Minibinder variants against a bacterial DUF2147 domain-containing protein

The binder covers a patch of β-strands and connecting loops on a bacterial DUF2147 domain-containing protein. Aromatic and aliphatic side chains make up much of this surface, with acidic residues and lysines alongside them. The binder is a 73-residue miniprotein with three helices. Nothing here is measured: the structures are computed, and every effect on binding reflects how a prediction model rates the interface.

Target sequence: MYKQIFMTLIFSVFFGFISRAQQAAIIGKWKTPDKDIIEFYAEGAVFTARQISAETEKDKGNNNKIIAKELKLTAAKVFEGIVIDPKDNKTYHGRFTVNGADTELNLKVKWGILSFNETWTRVN

Starting binder sequence: SPAIKIHMPDHMRGRARRRIVEVFEQRLAELAGDEAAQLRFLDEVERDDREAGLLDANIYEVIQVARRLVRAQ

Predicted starting complex, target first:
């Protein structure tokens, strides 16, 4: 009886530990080069990002706007989906890559053979 | 060689839009002094984007403004 309860308890602790290790690395708050703060969160089977603060009064008008949606994990720490520019509402394909230390987030926007990259830093 | 600056109206100056314009400006600057190469580059970008289904009106407008500026230099 308590051998089975003990083994079940060990497995339950192990699964809880695995569940924490599988948390998406993109979740949380990130600072852009323009010093806007962007929050990523899980929304069902996908990840969503919104701007939660900005440095200038002009850019504060974009607070609470969705700036990325339908993000899906496509490789280890790589998330792909739709990026939305809050100023003109235009959409782009975006690829977000979290670095090995979970301290930096690289956004890549691509069109044809061209791209730009932008590195965001995690806010603690 | 004078650098080509792509000036877009304020309503088209979103953050991603600004980054895209900077990429075009950088690539055209790498080809400074060779107008034919600059035009071939713009043609290649338009073709590649169109074939990939990625060319939208936003990107096409930037390409067309860039062509005008290249031809006017």
């Amino acid at each position: 009886m308590y051998k089975q309860i003990f083994m079940t308890l060990i497995f339950s602790v192990f699964f809880g530990f695995i569940s924490r290790a599988q948390q998406a690395a993109i979740i949380g708050k990130w600072k852009t080069p323009d010093k806007d703060i962007i929050e990523f969160y899980a929304e069902g089977a996908v990840f969503t990002a919104r701007q939660i603060s900005a440095e200038t009064e002009k850019d504060k008008g974009n607070n609470n706007k969705i700036i990325a949606k339908e993000l899906k994990l496509t490789a280890a720490k790589v998330f792909e989906g739709i990026v939305i520019d809050p100023k003109d509402n235009k959409t782009y394909h975006g690829r977000f890559t979290v670095n090995g230390a979970d301290t930096e987030l690289n956004l890549k926007v691509k069109w044809g053979i061209l791209s730009f990259n932008e590195t965001w830093t995690r806010v603690n | 060689s004078p650098a080509i600056k792509i000036h877009m109206p304020d309503h088209m100056r979103g953050r991603a839009r600004r980054r895209i314009v900077e990429v075009f400006e950088q690539r055209l600057a790498e080809l400074a002094g060779d107008e034919a190469a600059q035009l071939r580059f713009l043609d290649e970008v338009e073709r590649d984007d169109r074939e990939a289904g990625l060319l939208d009106a936003n990107i096409y407008e930037v390409i067309q403004v860039a062509r005008r500026l290249v031809r006017a230099q």

In the starting model, binder helix 1 lays Ala16, Ile20, Val23 and Phe24 across the target's Tyr92, Trp111, Leu114 and Phe116. On the same helix, Arg15, Arg18 and Arg19 form salt bridges with an acidic group of target residues, Asp34, Asp36 and Glu118. Helices 2 and 3 add contacts, mostly around target Trp111 and Leu114. Each round mutates the best design so far and is compared with it. All mutations are in the binder.

Round 1. G14E is predicted to be strongly damaging. Binder Gly14 sits in the loop just before helix 1, where it grazes the target's Asp85, Lys87 and Asp88. The variant has no reliably modelled pose, so its contacts cannot be read. A glutamate would plausibly crowd this turn and bring a negative charge close to two aspartates. The starting design is kept.

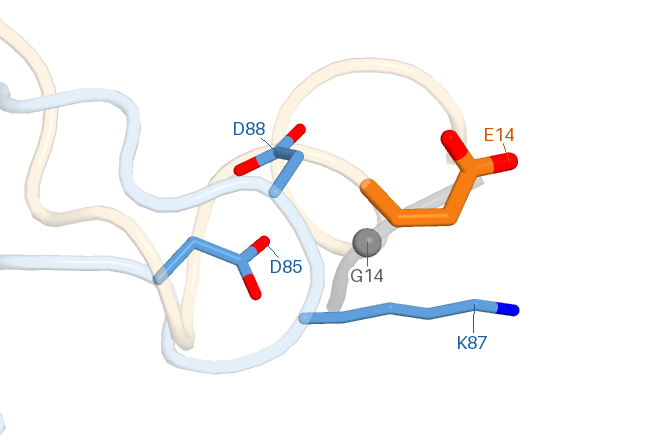
G14E near target Asp85, Lys87 and Asp88, with the variant laid onto the earlier design's pose and the old residue in gray, the new one in orange and target residues in blue. Only one of the repeated predictions is pictured each time, with dashes for its possible hydrogen bonds; the text follows the consensus of the predictions, so the two can differ.

Round 2. R17Q, in helix 1, is predicted to be highly advantageous. The arginine only brushes target Asp85, Asp88, Lys90 and Tyr92, and the glutamine keeps faint contact with just the two aspartates. Binder Asp49 also loses its hydrogen bond to the backbone of target Gly112. No new contact explains the gain, though removing a long, positive side chain from beside target Lys90 may help. R17Q is carried forward.

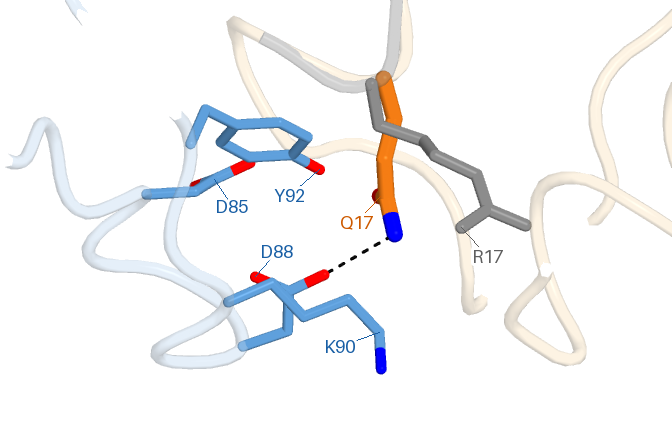
R17Q with target Asp85, Asp88, Lys90 and Tyr92.

Round 3. The prediction for A16Q is a damaging effect. Binder Ala16, in helix 1, rests against target Asp85, Tyr92 and Phe116. Glutamine reaches target Val83 and makes a backbone hydrogen bond to Asp85, but gives up Phe116. New polar contacts elsewhere, including a salt bridge from binder Asp10 to target Lys87, do not compensate. A methyl group seems to suit this aromatic spot better than a longer, polar side chain, and alanine stays.

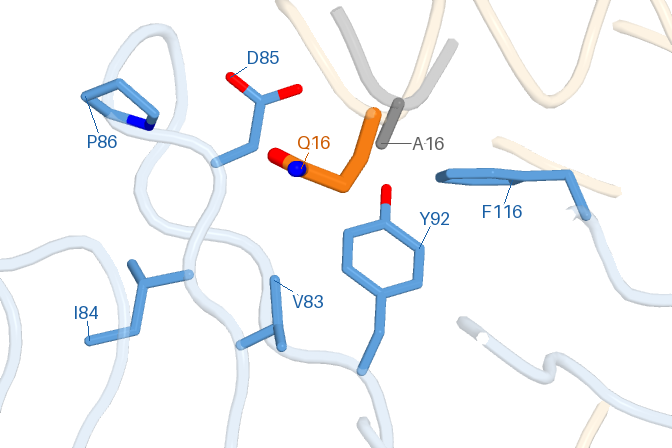
A16Q among target Val83, Ile84, Asp85, Pro86, Tyr92 and Phe116.

Round 4. F41S, in helix 2, is predicted to do severe damage. The phenylalanine ring lies against target Leu114, whereas serine makes no lasting contact with the target. Binder Arg27 now leans on that leucine, and binder Val23 loses target Phe116. The likely cost is the loss of hydrophobic cover over the leucine, which a small hydroxyl side chain cannot supply. The mutation is dropped.

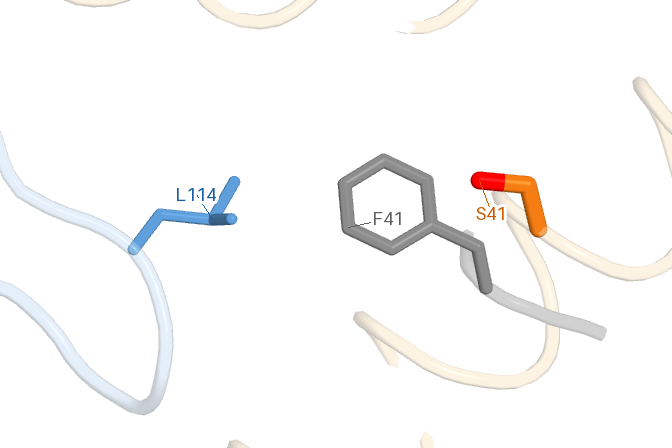
F41S beside target Leu114.

Round 5. For D49G, the predicted effect is strongly advantageous. In the best design so far, Asp49 of binder helix 2 only skims target Trp111, Gly112 and Ile113, and glycine keeps just a slight contact with the tryptophan. The larger changes are nearby: binder Phe24 and Val45 gain contact with target Trp111, and binder Leu54 with target Tyr92. In exchange, binder Val23 leaves target Phe116 and binder Val45 leaves target Leu114. Removing a side chain, and its charge, probably lets the neighbours settle around the tryptophan. D49G joins R17Q.

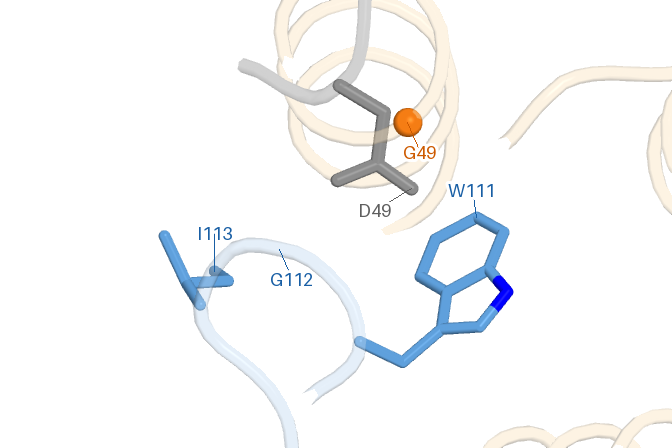
D49G with target Trp111, Gly112 and Ile113.

Round 6. V23L is predicted to be damaging. Valine and leucine both contact target Leu114 from this helix 1 position, while binder Ile20 trades target Leu114 for Phe116. The longer side chain may nudge the helix out of its preferred fit, although such a small exchange of contacts explains little. Valine is retained.

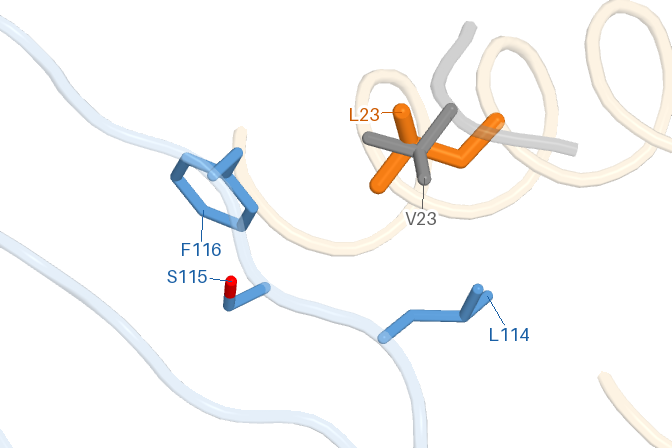
V23L alongside target Leu114, Ser115 and Phe116.

Round 7. Together, R13L/A16M/Q17A are predicted to be very damaging. In the binder's loop, Leu13 grazes target Lys87 much as arginine does. In helix 1, Met16 keeps the alanine's contacts and adds packing against target Asp85 and Val109, while binder Ala17 loses the glutamine's contact with target Lys90. Excess bulk at position 16 would agree with round 3, but the three effects cannot be separated. The set is discarded.

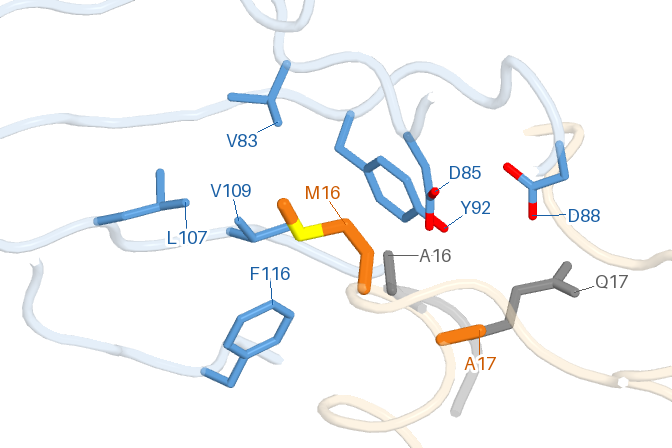
A16M and Q17A with target residues including Asp85, Tyr92, Val109 and Phe116.

Round 8. A heavily damaging effect is predicted for V45M, in helix 2. Valine sits against target Trp111, whereas methionine makes a backbone hydrogen bond to that residue and rests on target Leu114. Binder Ile20 and Phe24 both lose that leucine, and binder Arg19 loses its hydrogen bond to the backbone of target Asn117. Despite a few gains elsewhere, the longer side chain appears to compete with helix 1 for the same surface. Valine stays.

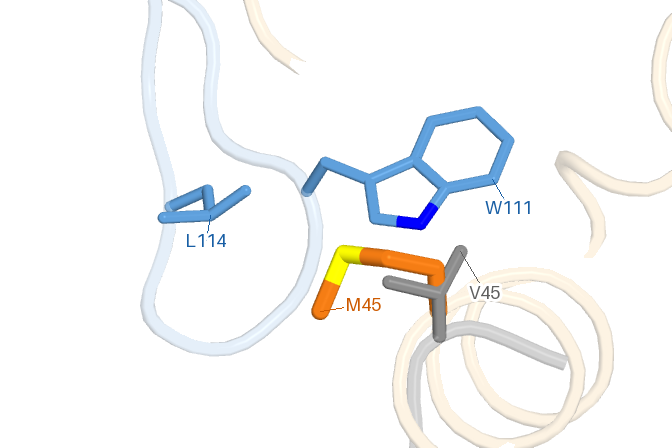
V45M with target Trp111 and Leu114.

Round 9. I20W is predicted to be severely damaging. From helix 1, tryptophan meets the same target residues as isoleucine, Trp111 and Leu114, but its neighbours lose contacts. Binder Ala16 parts from target Phe116, binder Gln17 from target Lys90, and binder Phe24 from target Trp111. The large ring probably props the helix away from the surface, and gains such as a salt bridge from binder Arg18 to target Asp34 do not offset this. Isoleucine is kept.

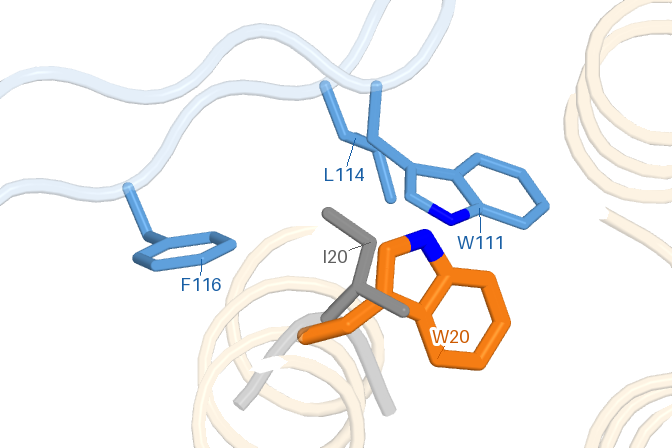
I20W with target Trp111, Leu114 and Phe116.

Round 10. R13L/D48S/I59M is predicted to be advantageous. Binder Leu13 makes a backbone hydrogen bond to target Lys87, as does binder Asp10. In helix 2, Ser48 keeps the aspartate's contact with target Ile113, hydrogen bonds to its backbone and also meets target Gly112. In helix 3, Met59 lies on target Trp111 as isoleucine does. Binder Ile20 gains target Ser115 and Phe116, while binder Val23 and Phe24 lose target Leu114 and Trp111, respectively. A small hydroxyl is chemically well suited to exposed loop backbone, but no single mutation can be credited. All three are carried forward.

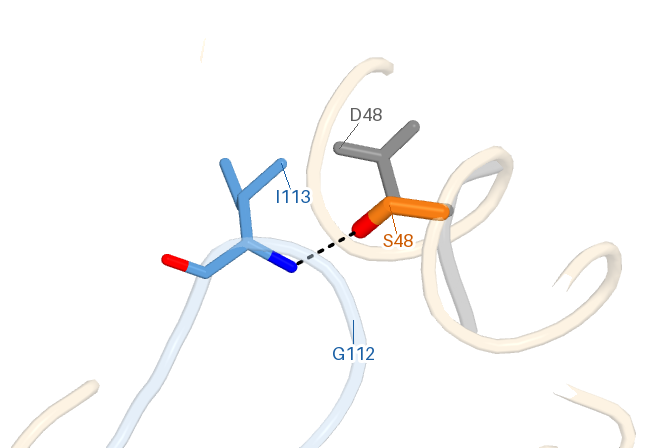
D48S beside target Gly112 and Ile113.

Round 11. L54Q is predicted to be tolerated, with essentially no change. Binder Leu54, in the loop between helices 2 and 3, rests on target Tyr92 and Trp111. Glutamine gives up the tyrosine, stays against the tryptophan and adds backbone-mediated hydrogen bonds with target Lys110, Trp111 and Gly112. Binder Phe41 loses target Ile113. The polar gains seem to balance the lost packing, and the best design so far keeps leucine.

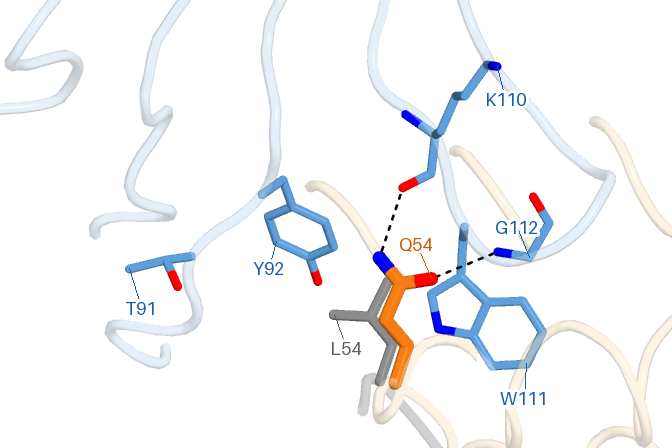
L54Q with target Thr91, Tyr92, Lys110, Trp111 and Gly112.

Round 12. L54H is also predicted to be neutral. Histidine preserves the leucine's contacts with target Tyr92 and Trp111 and adds backbone-mediated hydrogen bonds with Trp111 and Gly112. Binder Asp56 gains packing against target Lys90, but binder Phe41 and Val45 both lose target Ile113. This loop position appears to accept quite different side chains, with no net reward for extra hydrogen bonds. Leucine again stays.

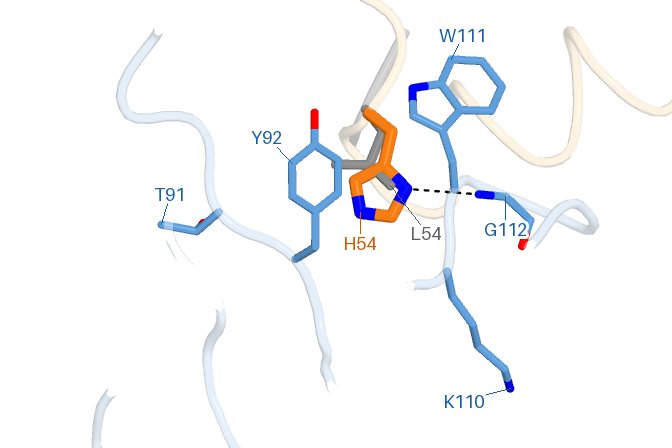
L54H with target Thr91, Tyr92, Lys110, Trp111 and Gly112.

Round 13. G49V is predicted to be highly damaging. Glycine lies lightly against target Trp111 and Gly112. With valine the whole binder shifts, and the new side chain merely brushes target Leu114. Binder Arg18 and Arg19 gain salt bridges to target Asp34, but both backbone hydrogen bonds to target Lys87 disappear, as does the contact of binder Ala16 with target Phe116. Taken with round 5, this suggests that helix 2 has little room here for a side chain, charged or hydrophobic. Glycine is retained.

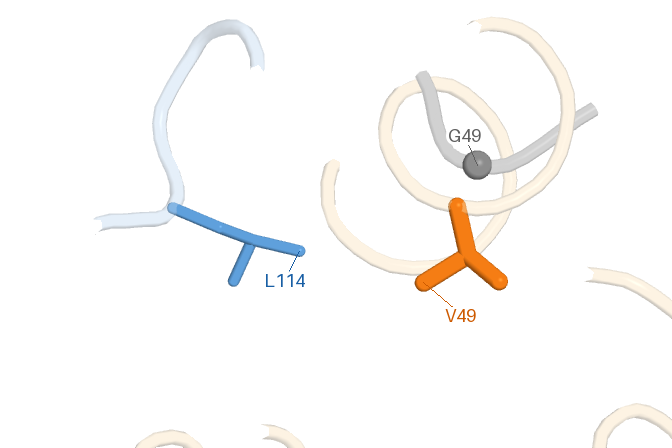
G49V near target Leu114, with the old binder laid onto the new pose.

Round 14. The combination G14E/S48Y/L55M is predicted to be strongly damaging. Before the change, binder Gly14 lies near target Asp85 and Asp88, binder Ser48 bonds to the backbone of target Ile113, and the binder's loop residue Leu55 rests on target Trp111. The variant cannot be placed on the target with confidence. G14E alone has the same effect in round 1, which makes it the likeliest cause and leaves the other two unresolved. None is kept.

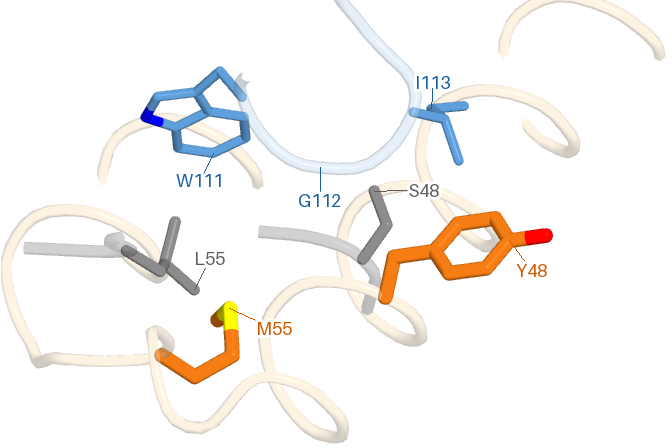
S48Y and L55M with target Trp111, Gly112 and Ile113, the variant laid onto the earlier design's pose.

Round 15. A damaging effect is predicted for L13P/V23P/L54Q. Binder Pro13 loses the backbone hydrogen bond to target Lys87, and so does binder Asp10. Binder Pro23 gives up the valine's contact with target Phe116 and only skims Ser115. Binder Gln54 repeats its contacts from round 11, where it is tolerated alone, so suspicion falls on the prolines. Proline has no backbone NH to donate and tends to distort helices, so either could be responsible. The best design so far is unchanged.

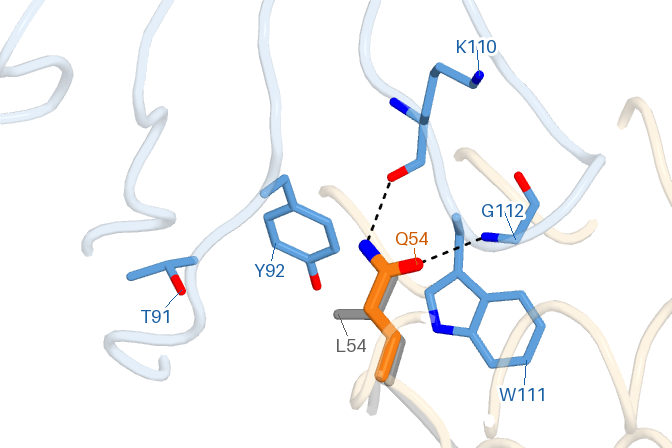
L54Q in the triple variant, with target Thr91, Tyr92, Lys110, Trp111 and Gly112.

Round 16. Q17D is predicted to be tolerated, making little difference. Like glutamine, aspartate lies against target Lys90, and it adds a salt bridge to that lysine and hydrogen bonds to target Tyr92 and Trp111. It also puts a negative charge close to target Asp88. That repulsion, with the cost of stripping water from a carboxylate, may cancel the gains. Glutamine stays.

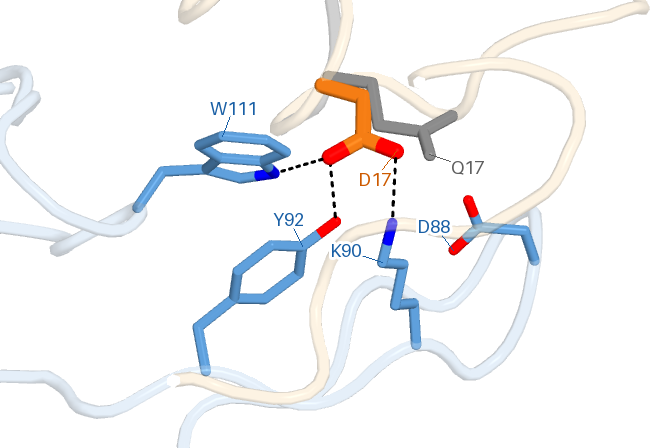
Q17D with target Asp88, Lys90, Tyr92 and Trp111.

Round 17. H11E/S48L/A52L is predicted to be damaging. Binder positions 11, in a loop, and 52, in helix 2, remain in only marginal contact with target Lys87 and Gly112, respectively. Binder Leu48 still meets target Ile113 but loses the serine's hydrogen bond and its contact with target Gly112. Among other rearrangements, binder Phe41 and Val45 lose target Ile113. Leucine at 48 may hold helix 2 off the target loop, although it is not tested alone. The set is not adopted.

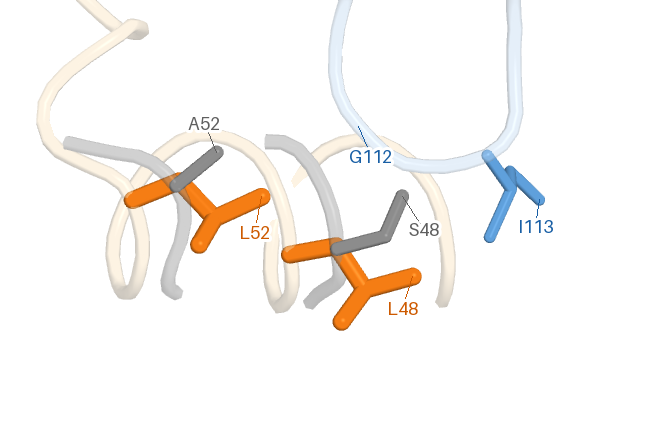
S48L and A52L beside target Gly112 and Ile113.

The best design overall is that of round 10, which carries R13L/R17Q/D48S/D49G/I59M. Its interface is modelled with confidence and is predicted to be far better than that of the starting design.

Final binder sequence: SPAIKIHMPDHMLGRAQRRIVEVFEQRLAELAGDEAAQLRFLDEVERSGREAGLLDANMYEVIQVARRLVRAQ

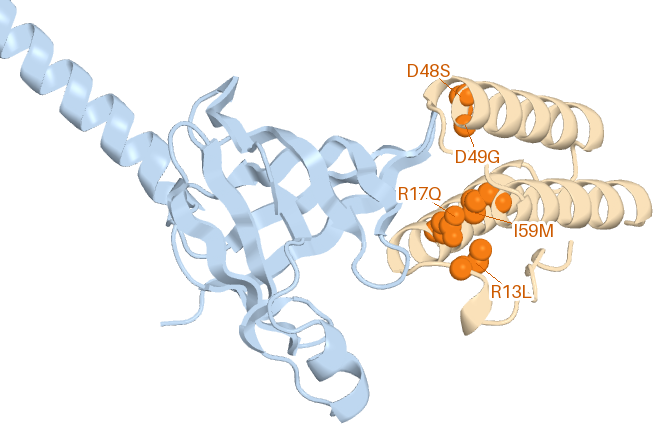
The final complex, with the target in pale blue, the binder in pale orange and the side chains that differ from the start as orange spheres.

The predictions favor a binder that fits closely over the target's Tyr92, Trp111, Ile113, Leu114 and Phe116. On the binder, this means a small Ala16, the compact branched side chains of Ile20, Val23 and Val45, and a large hydrophobic residue at 41, with Phe24, Leu55 and Met59 completing the cover. Where helix 2 meets the target's Gly112 and Ile113, glycine is strongly preferred at 49, and serine at 48 belongs to the best combination. Around this core, binder Arg15, Arg19 and Asp56 pair with target Asp34, Glu118 and Lys90, respectively, although no round tests them, and binder residues 10 and 13 make backbone hydrogen bonds to target Lys87. Binder position 17 accepts glutamine or aspartate, and position 54 accepts leucine, glutamine or histidine.

In the binder, the predictions disfavor glutamate at 14, arginine at 17, serine at 41, aspartate or valine at 49, and the larger side chains tried at 16, 20, 23 and 45. Prolines at 13 and 23 are suspect as a pair. On this surface, a side chain that leaves its neighbours well seated tends to fare better in the models than a bigger one that adds contacts of its own.